Mutations in a minibinder against an Rrf2 family regulator

The target was an Rrf2 family transcriptional regulator from Verrucomicrobiota.

Target sequence: MRISQKLDYASRAMVHLARKHDGQSVVRADDIAESEAIPSSFLAQILHELKRTGLVTSRRGKTGGWKLASAPAETTLLSVVEALEPESLGQHFDTSGDSGAAVSKTWEEVRQISREILEKHTLESMATSAEPMFYI

Starting binder sequence: SEEEDERKIFQILEGLLQSDPNISDEELEDAALDYLDMPDDEGVRRRLRRLFRRFMAARRAARQ

Co-folded model of the target and the binder:
Amino acid sequence: MRISQKLDYASRAMVHLARKHDGQSVVRADDIAESEAIPSSFLAQILHELKRTGLVTSRRGKTGGWKLASAPAETTLLSVVEALEPESLGQHFDTSGDSGAAVSKTWEEVRQISREILEKHTLESMATSAEPMFYI
Amino acid sequence: SEEEDERKIFQILEGLLQSDPNISDEELEDAALDYLDMPDDEGVRRRLRRLFRRFMAARRAARQ
């Protein structure tokens, strides 16, 4: 699995929205871009795609902005990957040749483990761990 | 400034077109309004359409 810059930026934006989530409030796109150091052209692309896939919603006007469509605890990092770059987790390889089936089985196992890891990480868990506690 | 706002709008349009090259003009307007937190009224949309036409002309010239 390869993590693209777009996917990394999208994950930051989604965790940012999760930290601000109260079910009602929206976050301005400029505030997301500044806080997460995301170029505006990338963030526009990312928010457009996330909206089309149903992970975020928007409100227009001077009180407008963006919010998660679902609760942070119900949204996994896997959903973000599938929404933006499903091919990175769905690739399969030809099983031709004497060794093709055995090698393909190993790639399938790696793919499944990657999906399991991404499914375990909710936006809520990532949002609550963003500021570690220091114990002295 | 108005020039900085236009530059930002053009950056946003470039990103949207790279993501969705077949986006309709209406969808492009909607996506831009969503991102920019602008009021959805005909005056704002008319201004955006003028900027879109300038952007598309410049983009087409640069690709040649």

All structures and outcomes were computed rather than measured, each effect coming from a comparison of how predicted interfaces scored.

Round 1. With Asp20→Arg + Arg45→His, the binder was predicted to bind far worse than the starting design, which remained the incumbent. Loop residue Asp20 had grazed target His48 and Arg52, while Arg45, in helix 3, had lain near target Arg60. The variant could not be placed reliably. Repulsion between the new arginine and target Arg52 was plausible, but neither mutation was tested alone.

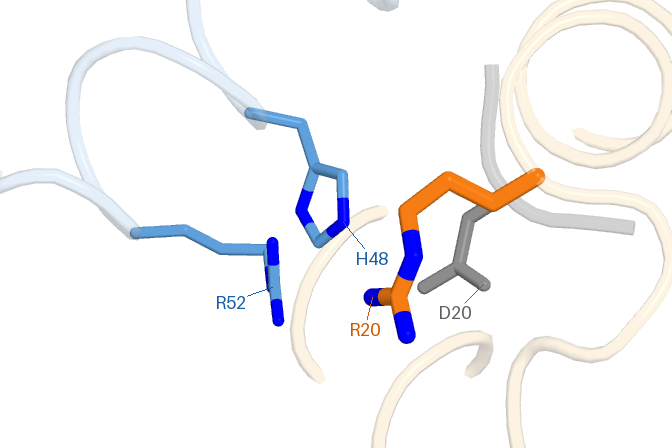
Asp20→Arg beside target His48 and Arg52, with the old side chain gray, the new one orange and target residues blue. Throughout, dashed lines are the polar contacts of just the one model drawn; the text goes by what most predictions agree on, which may be fewer bonds.

Round 2. Leu33→Val, in helix 2, reduced predicted binding. Both side chains rested against target Arg60, but binder Asp30 lost its backbone hydrogen bond to that arginine, while binder Asp37 gained contact with target Gly64. The shorter, branched valine may have supported the arginine less well.

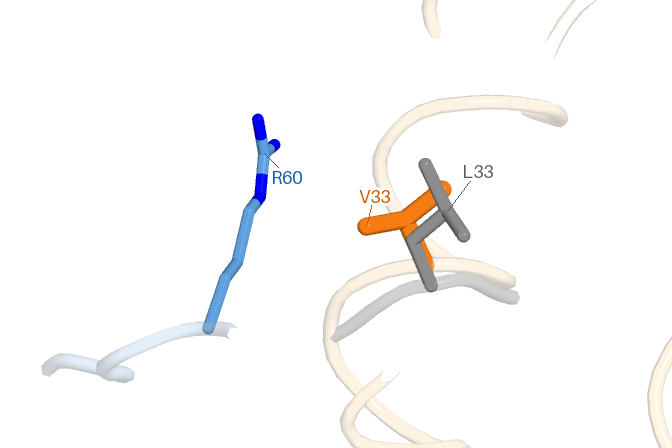
Leu33→Val with target Arg60.

Round 3. Ile12→Phe + Gln18→Glu, both in helix 1, was far inferior by the score. Ile12 had sat against target Ala44, whereas Gln18 had no lasting contact. No dependable binding arrangement emerged, possibly because an aromatic ring was too bulky for the space beside the alanine.

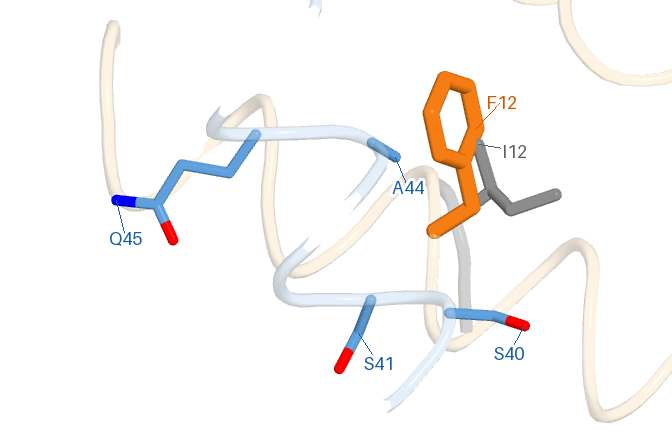
Ile12→Phe, overlaid on the earlier pose, with target Ser40, Ser41, Ala44 and Gln45.

Round 4. Arg45→Gln underperformed in silico. It removed a positive charge from near target Arg60, which might have been expected to help. However, the salt bridges from binder Asp37 to target Arg28 and from binder Asp40 to target Arg60 disappeared. Arg45 may therefore have acted indirectly, by positioning the binder's acidic loop.

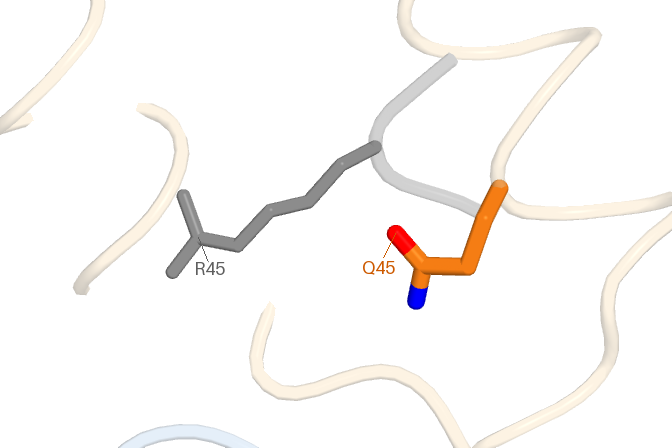
Arg45→Gln, with the old binder overlaid on the new pose and no target residue near enough to draw.

Round 5. Ser19→Asp + Glu27→Asp was predicted to destabilize the complex. Ser19, in helix 1, had touched target Gln45 and hydrogen-bonded to target Glu49. Aspartate kept the first contact but replaced the bond with a pairing of negative charges, the likely cost. Position 27, in helix 2, had no consistent partner in either form.

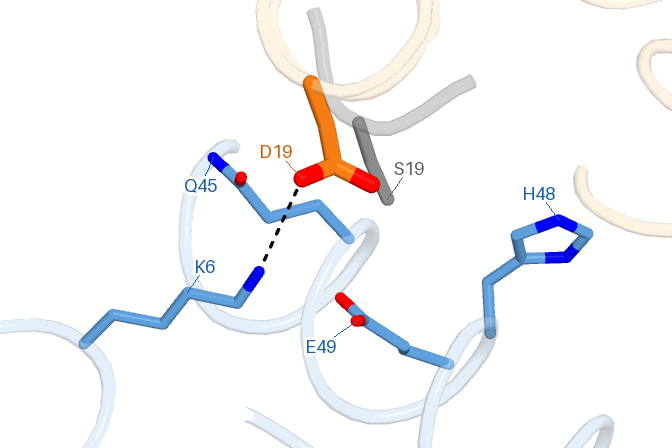
Ser19→Asp among target Lys6, Gln45, His48 and Glu49.

Round 6. Asp37→Ala greatly improved predicted binding and gave a new incumbent. In the loop after helix 2, the aspartate had formed a salt bridge with target Arg28 and a hydrogen bond to the backbone of target Gly65. Alanine instead nestled against target Gly64 and bonded backbone to backbone with target Gly61, while binder Leu36 gained a backbone hydrogen bond to target Arg28. A small side chain apparently let the main chain fit this glycine-rich loop, outweighing the lost charge pair.

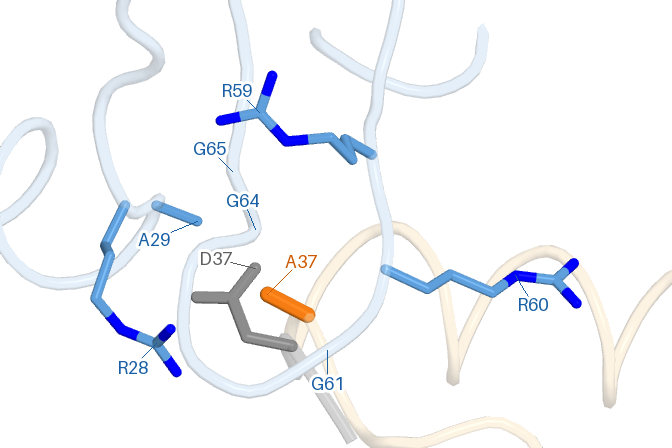
Asp37→Ala with target Arg28, Gly61, Gly64, Gly65 and their neighbors.

Round 7. Ala37→Thr was inferior by the score. Threonine kept alanine's contacts and added a hydrogen bond to target Arg28, but binder Leu36 lost its backbone bond to the same residue. The branched side chain seemed to compete with a more useful main-chain interaction.

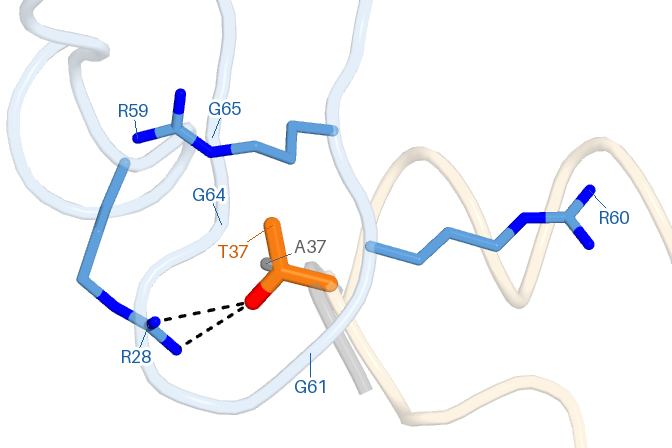
Ala37→Thr near target Arg28, Gly61 and Gly64.

Round 8. Predicted binding fell sharply with Ser19→Tyr + Tyr35→Trp. Tyr35, in helix 2, had occupied a hydrophobic patch of target Ala29, Leu43, Ala44 and Leu47. Tryptophan retained these contacts, reached target Ser40 and hydrogen-bonded to target Asp30. Tyr19 exchanged serine's hydrogen bond to target Glu49 for one to target Arg52. The contacts did not explain the loss, although the larger rings may have strained the fit.

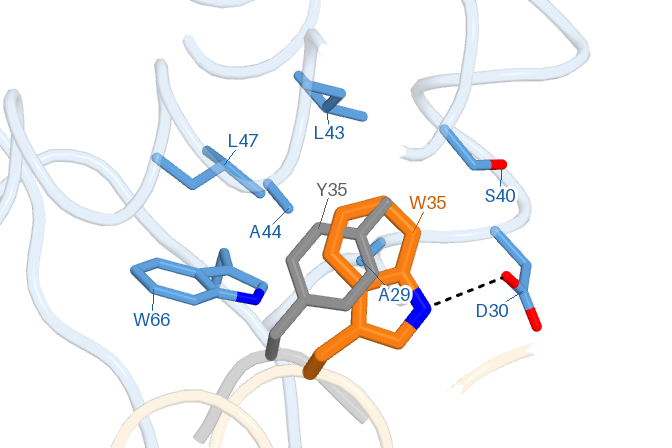
Tyr35→Trp amid target Ala29, Asp30, Ser40, Leu43, Ala44, Leu47 and Trp66.

Round 9. The Lys8→Ile + Asp40→Ser variant was predicted to bind worse. Lys8, in helix 1, had formed a salt bridge with target Asp30, as had loop residue Asp40 with target Arg60. Neither replacement held a contact, and binder Asp34 let go of target Ser58. Lost charge pairing was the probable cause, though it could not be apportioned between the sites.

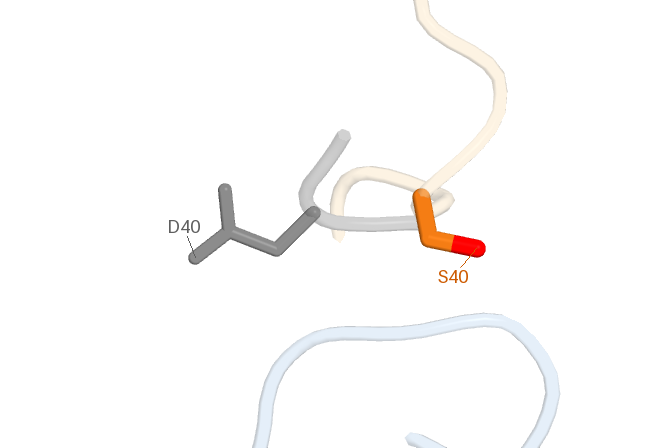
Asp40→Ser, with the old binder superimposed on the new pose and no target residue within drawing range.

Round 10. Ala37→Met + Asp40→Thr underperformed severely in silico. The original residues had engaged target Gly61, Gly64 and Arg60, but the variant had no trustworthy placement. Since the complex had survived the loss of Asp40 in round 9, crowding by methionine was a reasonable suspicion.

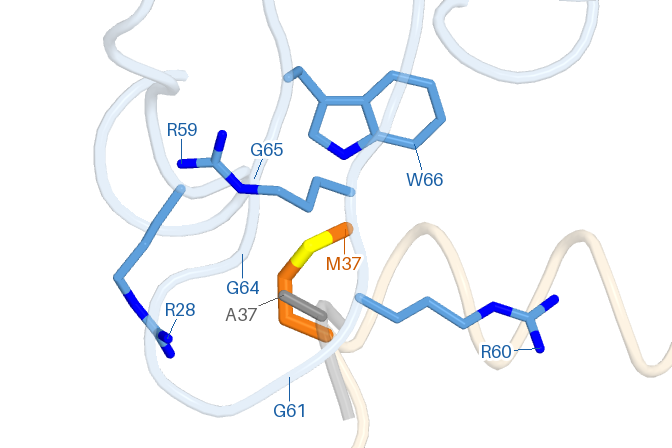
Ala37→Met with nearby target residues, including Arg28, Gly61, Gly64 and Trp66.

Round 11. Gln18→Glu + Asp20→Glu was superior by the score, and both mutations were carried forward. In the incumbent, Asp20 had formed a salt bridge with target Arg52. Glu20 preserved it and added a hydrogen bond to target His48, while position 18 lost only a marginal contact with target Gln45. The longer reach at position 20 offered the simplest explanation, though it was not isolated. Tolerance of Glu18 also pointed to Phe12 as the problem in round 3.

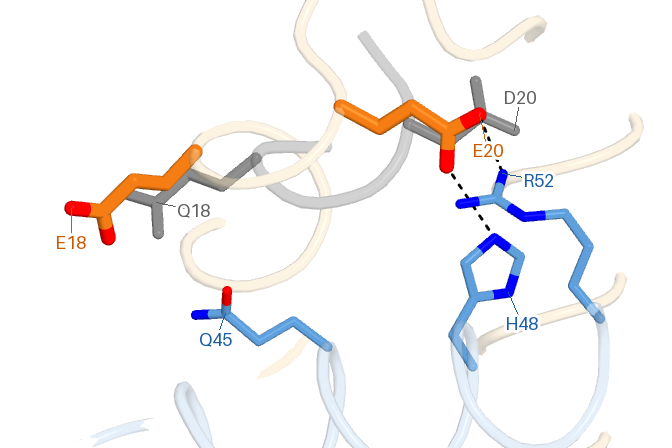
Gln18→Glu + Asp20→Glu with target Gln45, His48 and Arg52.

Round 12. Ile12→Met + Asp30→Asn left predicted binding essentially unchanged, and the incumbent stayed. Flexible methionine still lay against target Ala44. In helix 2, Asn30 gave up the aspartate's salt bridge and backbone hydrogen bond to target Arg60. Other contacts also lapsed, but binder Tyr35 gained a hydrogen bond to the backbone of target Ser40, perhaps offsetting the losses.

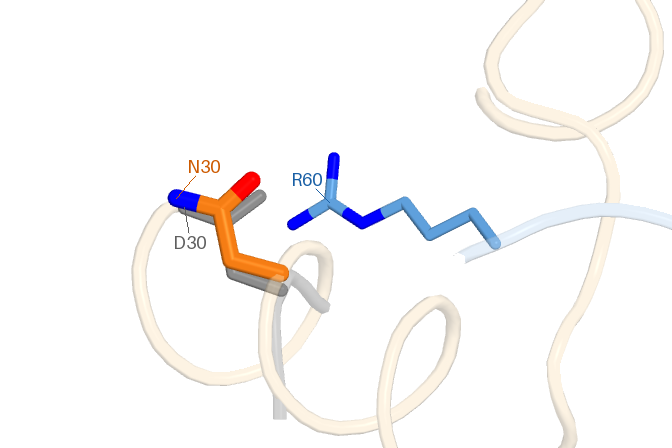
Binder Asp30→Asn beside target Arg60.

Round 13. Glu20→Gln + Leu33→Val reduced predicted binding. Neutral glutamine lost both the salt bridge to target Arg52 and the hydrogen bond to target His48. Valine still met target Arg60, but binder Asp30 again lost its backbone bond there. Because valine alone had been unfavorable in round 2, the cost of glutamine remained uncertain.

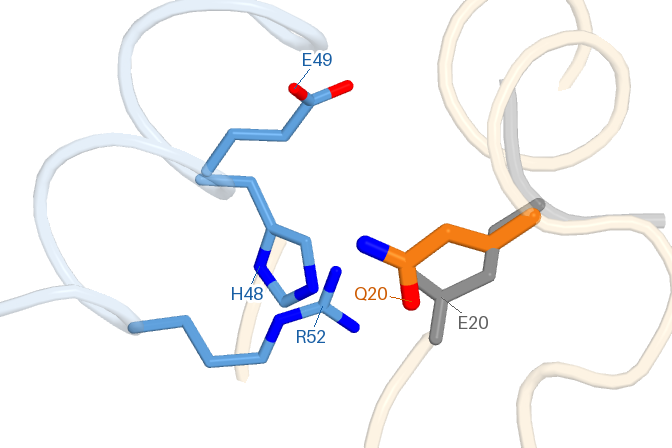
Glu20→Gln with target His48, Glu49 and Arg52.

Round 14. Ile12→Val + Leu36→His was predicted to stabilize the complex and became the incumbent. Valine maintained the contact with target Ala44, and histidine, at the end of helix 2, kept the backbone bond to target Arg28. Elsewhere, binder Tyr35 gained hydrogen bonds involving backbone atoms with target Ser40 and Trp66, while binder Leu16 left target Ala44 and binder Ser19 lost its bond to target Glu49. Together the mutations may have let Tyr35 seat better.

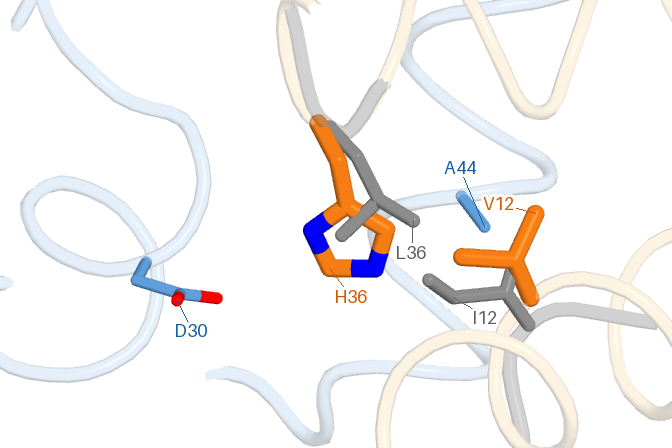
Ile12→Val + Leu36→His with target Asp30 and Ala44.

Round 15. By the score, Ala31→Gln + Arg45→Lys was far inferior. Ala31, in helix 2, had only brushed target His48. Glutamine pressed against it and formed a hydrogen bond, apparently displacing binder Glu27, which had come to make those same contacts. Lys45 lacked arginine's proximity to target Arg60, and binder Asp34 lost its hydrogen bond to target Ser58. Given round 4, either mutation could have contributed.

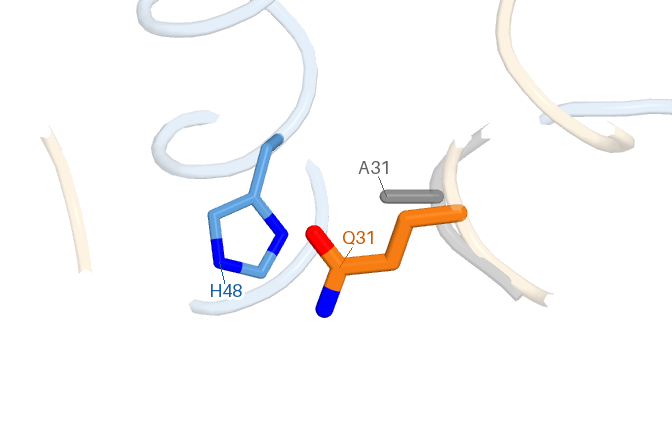
Ala31→Gln next to target His48.

Round 16. Glu27→Arg + Asp34→Val was predicted to destabilize the complex strongly. Glu27 had engaged target His48 and Arg52, and arginine held neither. Asp34, in helix 2, had formed salt bridges with target Lys51 and Arg60 and hydrogen bonds with target Ser58 and Trp66, whereas valine merely rested against the tryptophan. This basic surface appeared to need acidic partners.

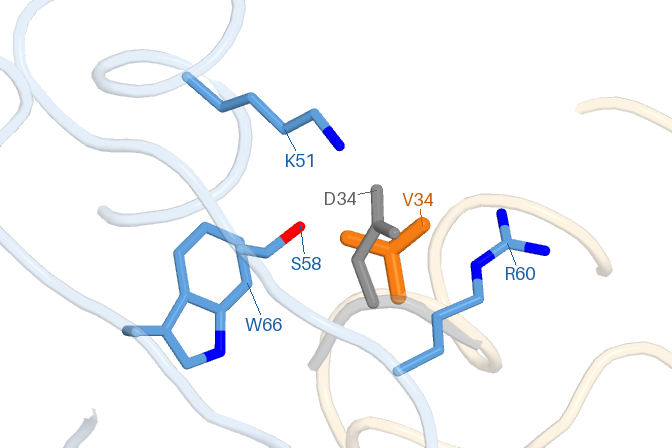
Asp34→Val among target Lys51, Ser58, Arg60 and Trp66.

Round 17. With Lys8→Tyr + Val12→Tyr, the design was predicted to bind much worse. Lys8 had paired with target Asp30 and Val12 had touched target Ala44, but the variant's position on the target was unresolved. As in round 3, a ring at position 12 may not have fitted, and removing the lysine's charge could have added to the penalty.

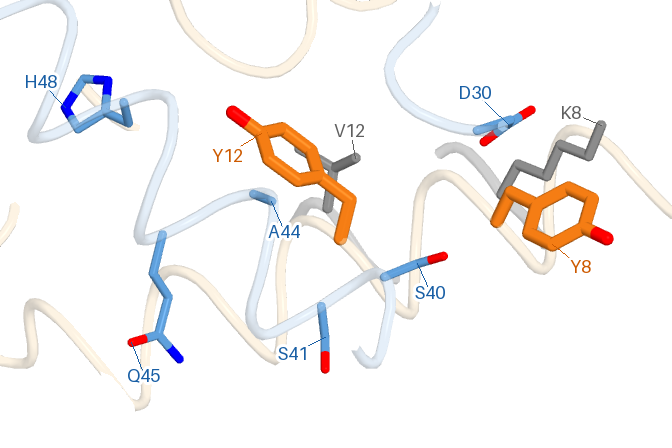
Lys8→Tyr + Val12→Tyr, overlaid on the earlier pose, with target Asp30, Ala44 and their neighbors.

Round 18. The loop mutations Ala37→Glu + Pro39→Val underperformed in silico. Glutamate added a salt bridge to target Arg28 and a hydrogen bond to the backbone of target Ala29, while position 39 remained peripheral. However, binder Tyr35 and His36 lost their backbone bonds to target Trp66 and Arg28, respectively. Side-chain gains at position 37 again seemed to come at the main chain's expense.

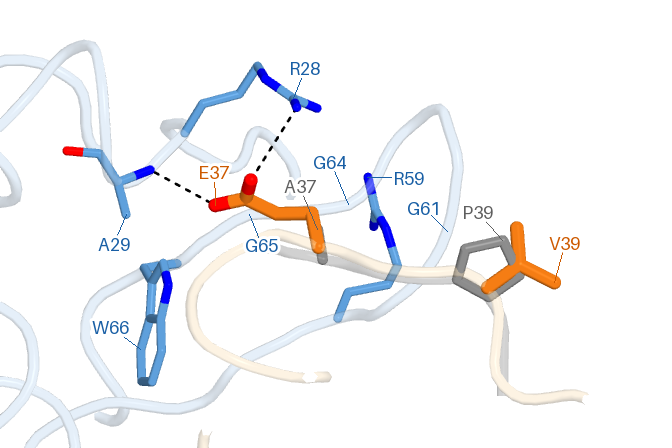
Ala37→Glu + Pro39→Val near target Arg28, Ala29, Gly61, Gly64 and Trp66.

Round 19. Predicted binding was reduced by Ser19→Gln + Ile23→Ser. Glutamine stayed against target Gln45 and restored a hydrogen bond to target Glu49. Ser23, in a loop, lost isoleucine's light contact with target His48, and binder Glu27 also disengaged from that histidine. Loosening there may have outweighed the added bond.

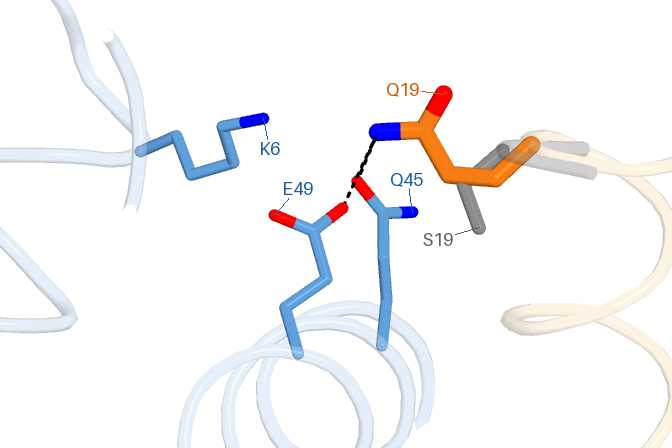
Ser19→Gln with target Lys6, Gln45 and Glu49.

The best design was the incumbent from round 14, carrying Ile12→Val + Gln18→Glu + Asp20→Glu + Leu36→His + Asp37→Ala. Its interface was modelled with confidence, and it was predicted to bind far better than the starting design.

Final sequence: SEEEDERKIFQVLEGLLESEPNISDEELEDAALDYHAMPDDEGVRRRLRRLFRRFMAARRAARQ

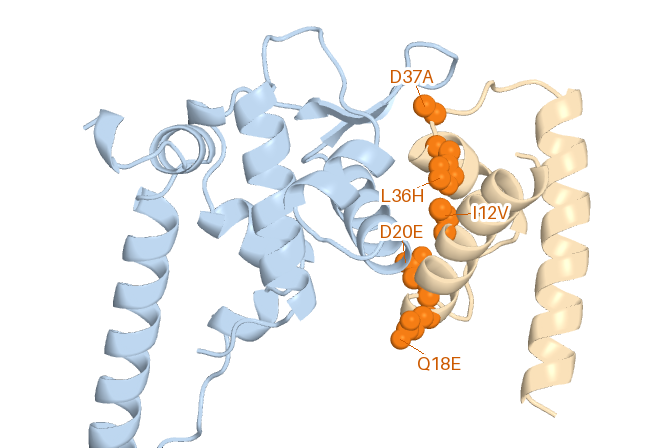
The final complex, with the target pale blue, the binder pale orange and side chains that differ from the start as orange spheres.

The predictions favored a binder that met the target's basic surface with acidic residues: Asp34 at target Lys51 and Arg60, Asp40 at target Arg60, and Glu20 and Glu27 at target Arg52. Binder Asp30 seemed more dispensable. Tyr35 covered the hydrophobic patch, Leu33 supported target Arg60, and Lys8 paired with target Asp30. The clearest preference was for alanine at position 37, where backbone bonding to the target appeared to matter more than added side-chain contacts. Position 12 suited a nonaromatic hydrophobic residue such as valine.

The predictions disfavored larger residues at binder position 37, valine at 33 and replacement of Arg45. On the weaker evidence of paired mutations, they also disfavored aromatic rings at 12, enlargement of Ser19, Ala31 or Tyr35, and removal of the charges at 8, 20, 27, 34 and 40.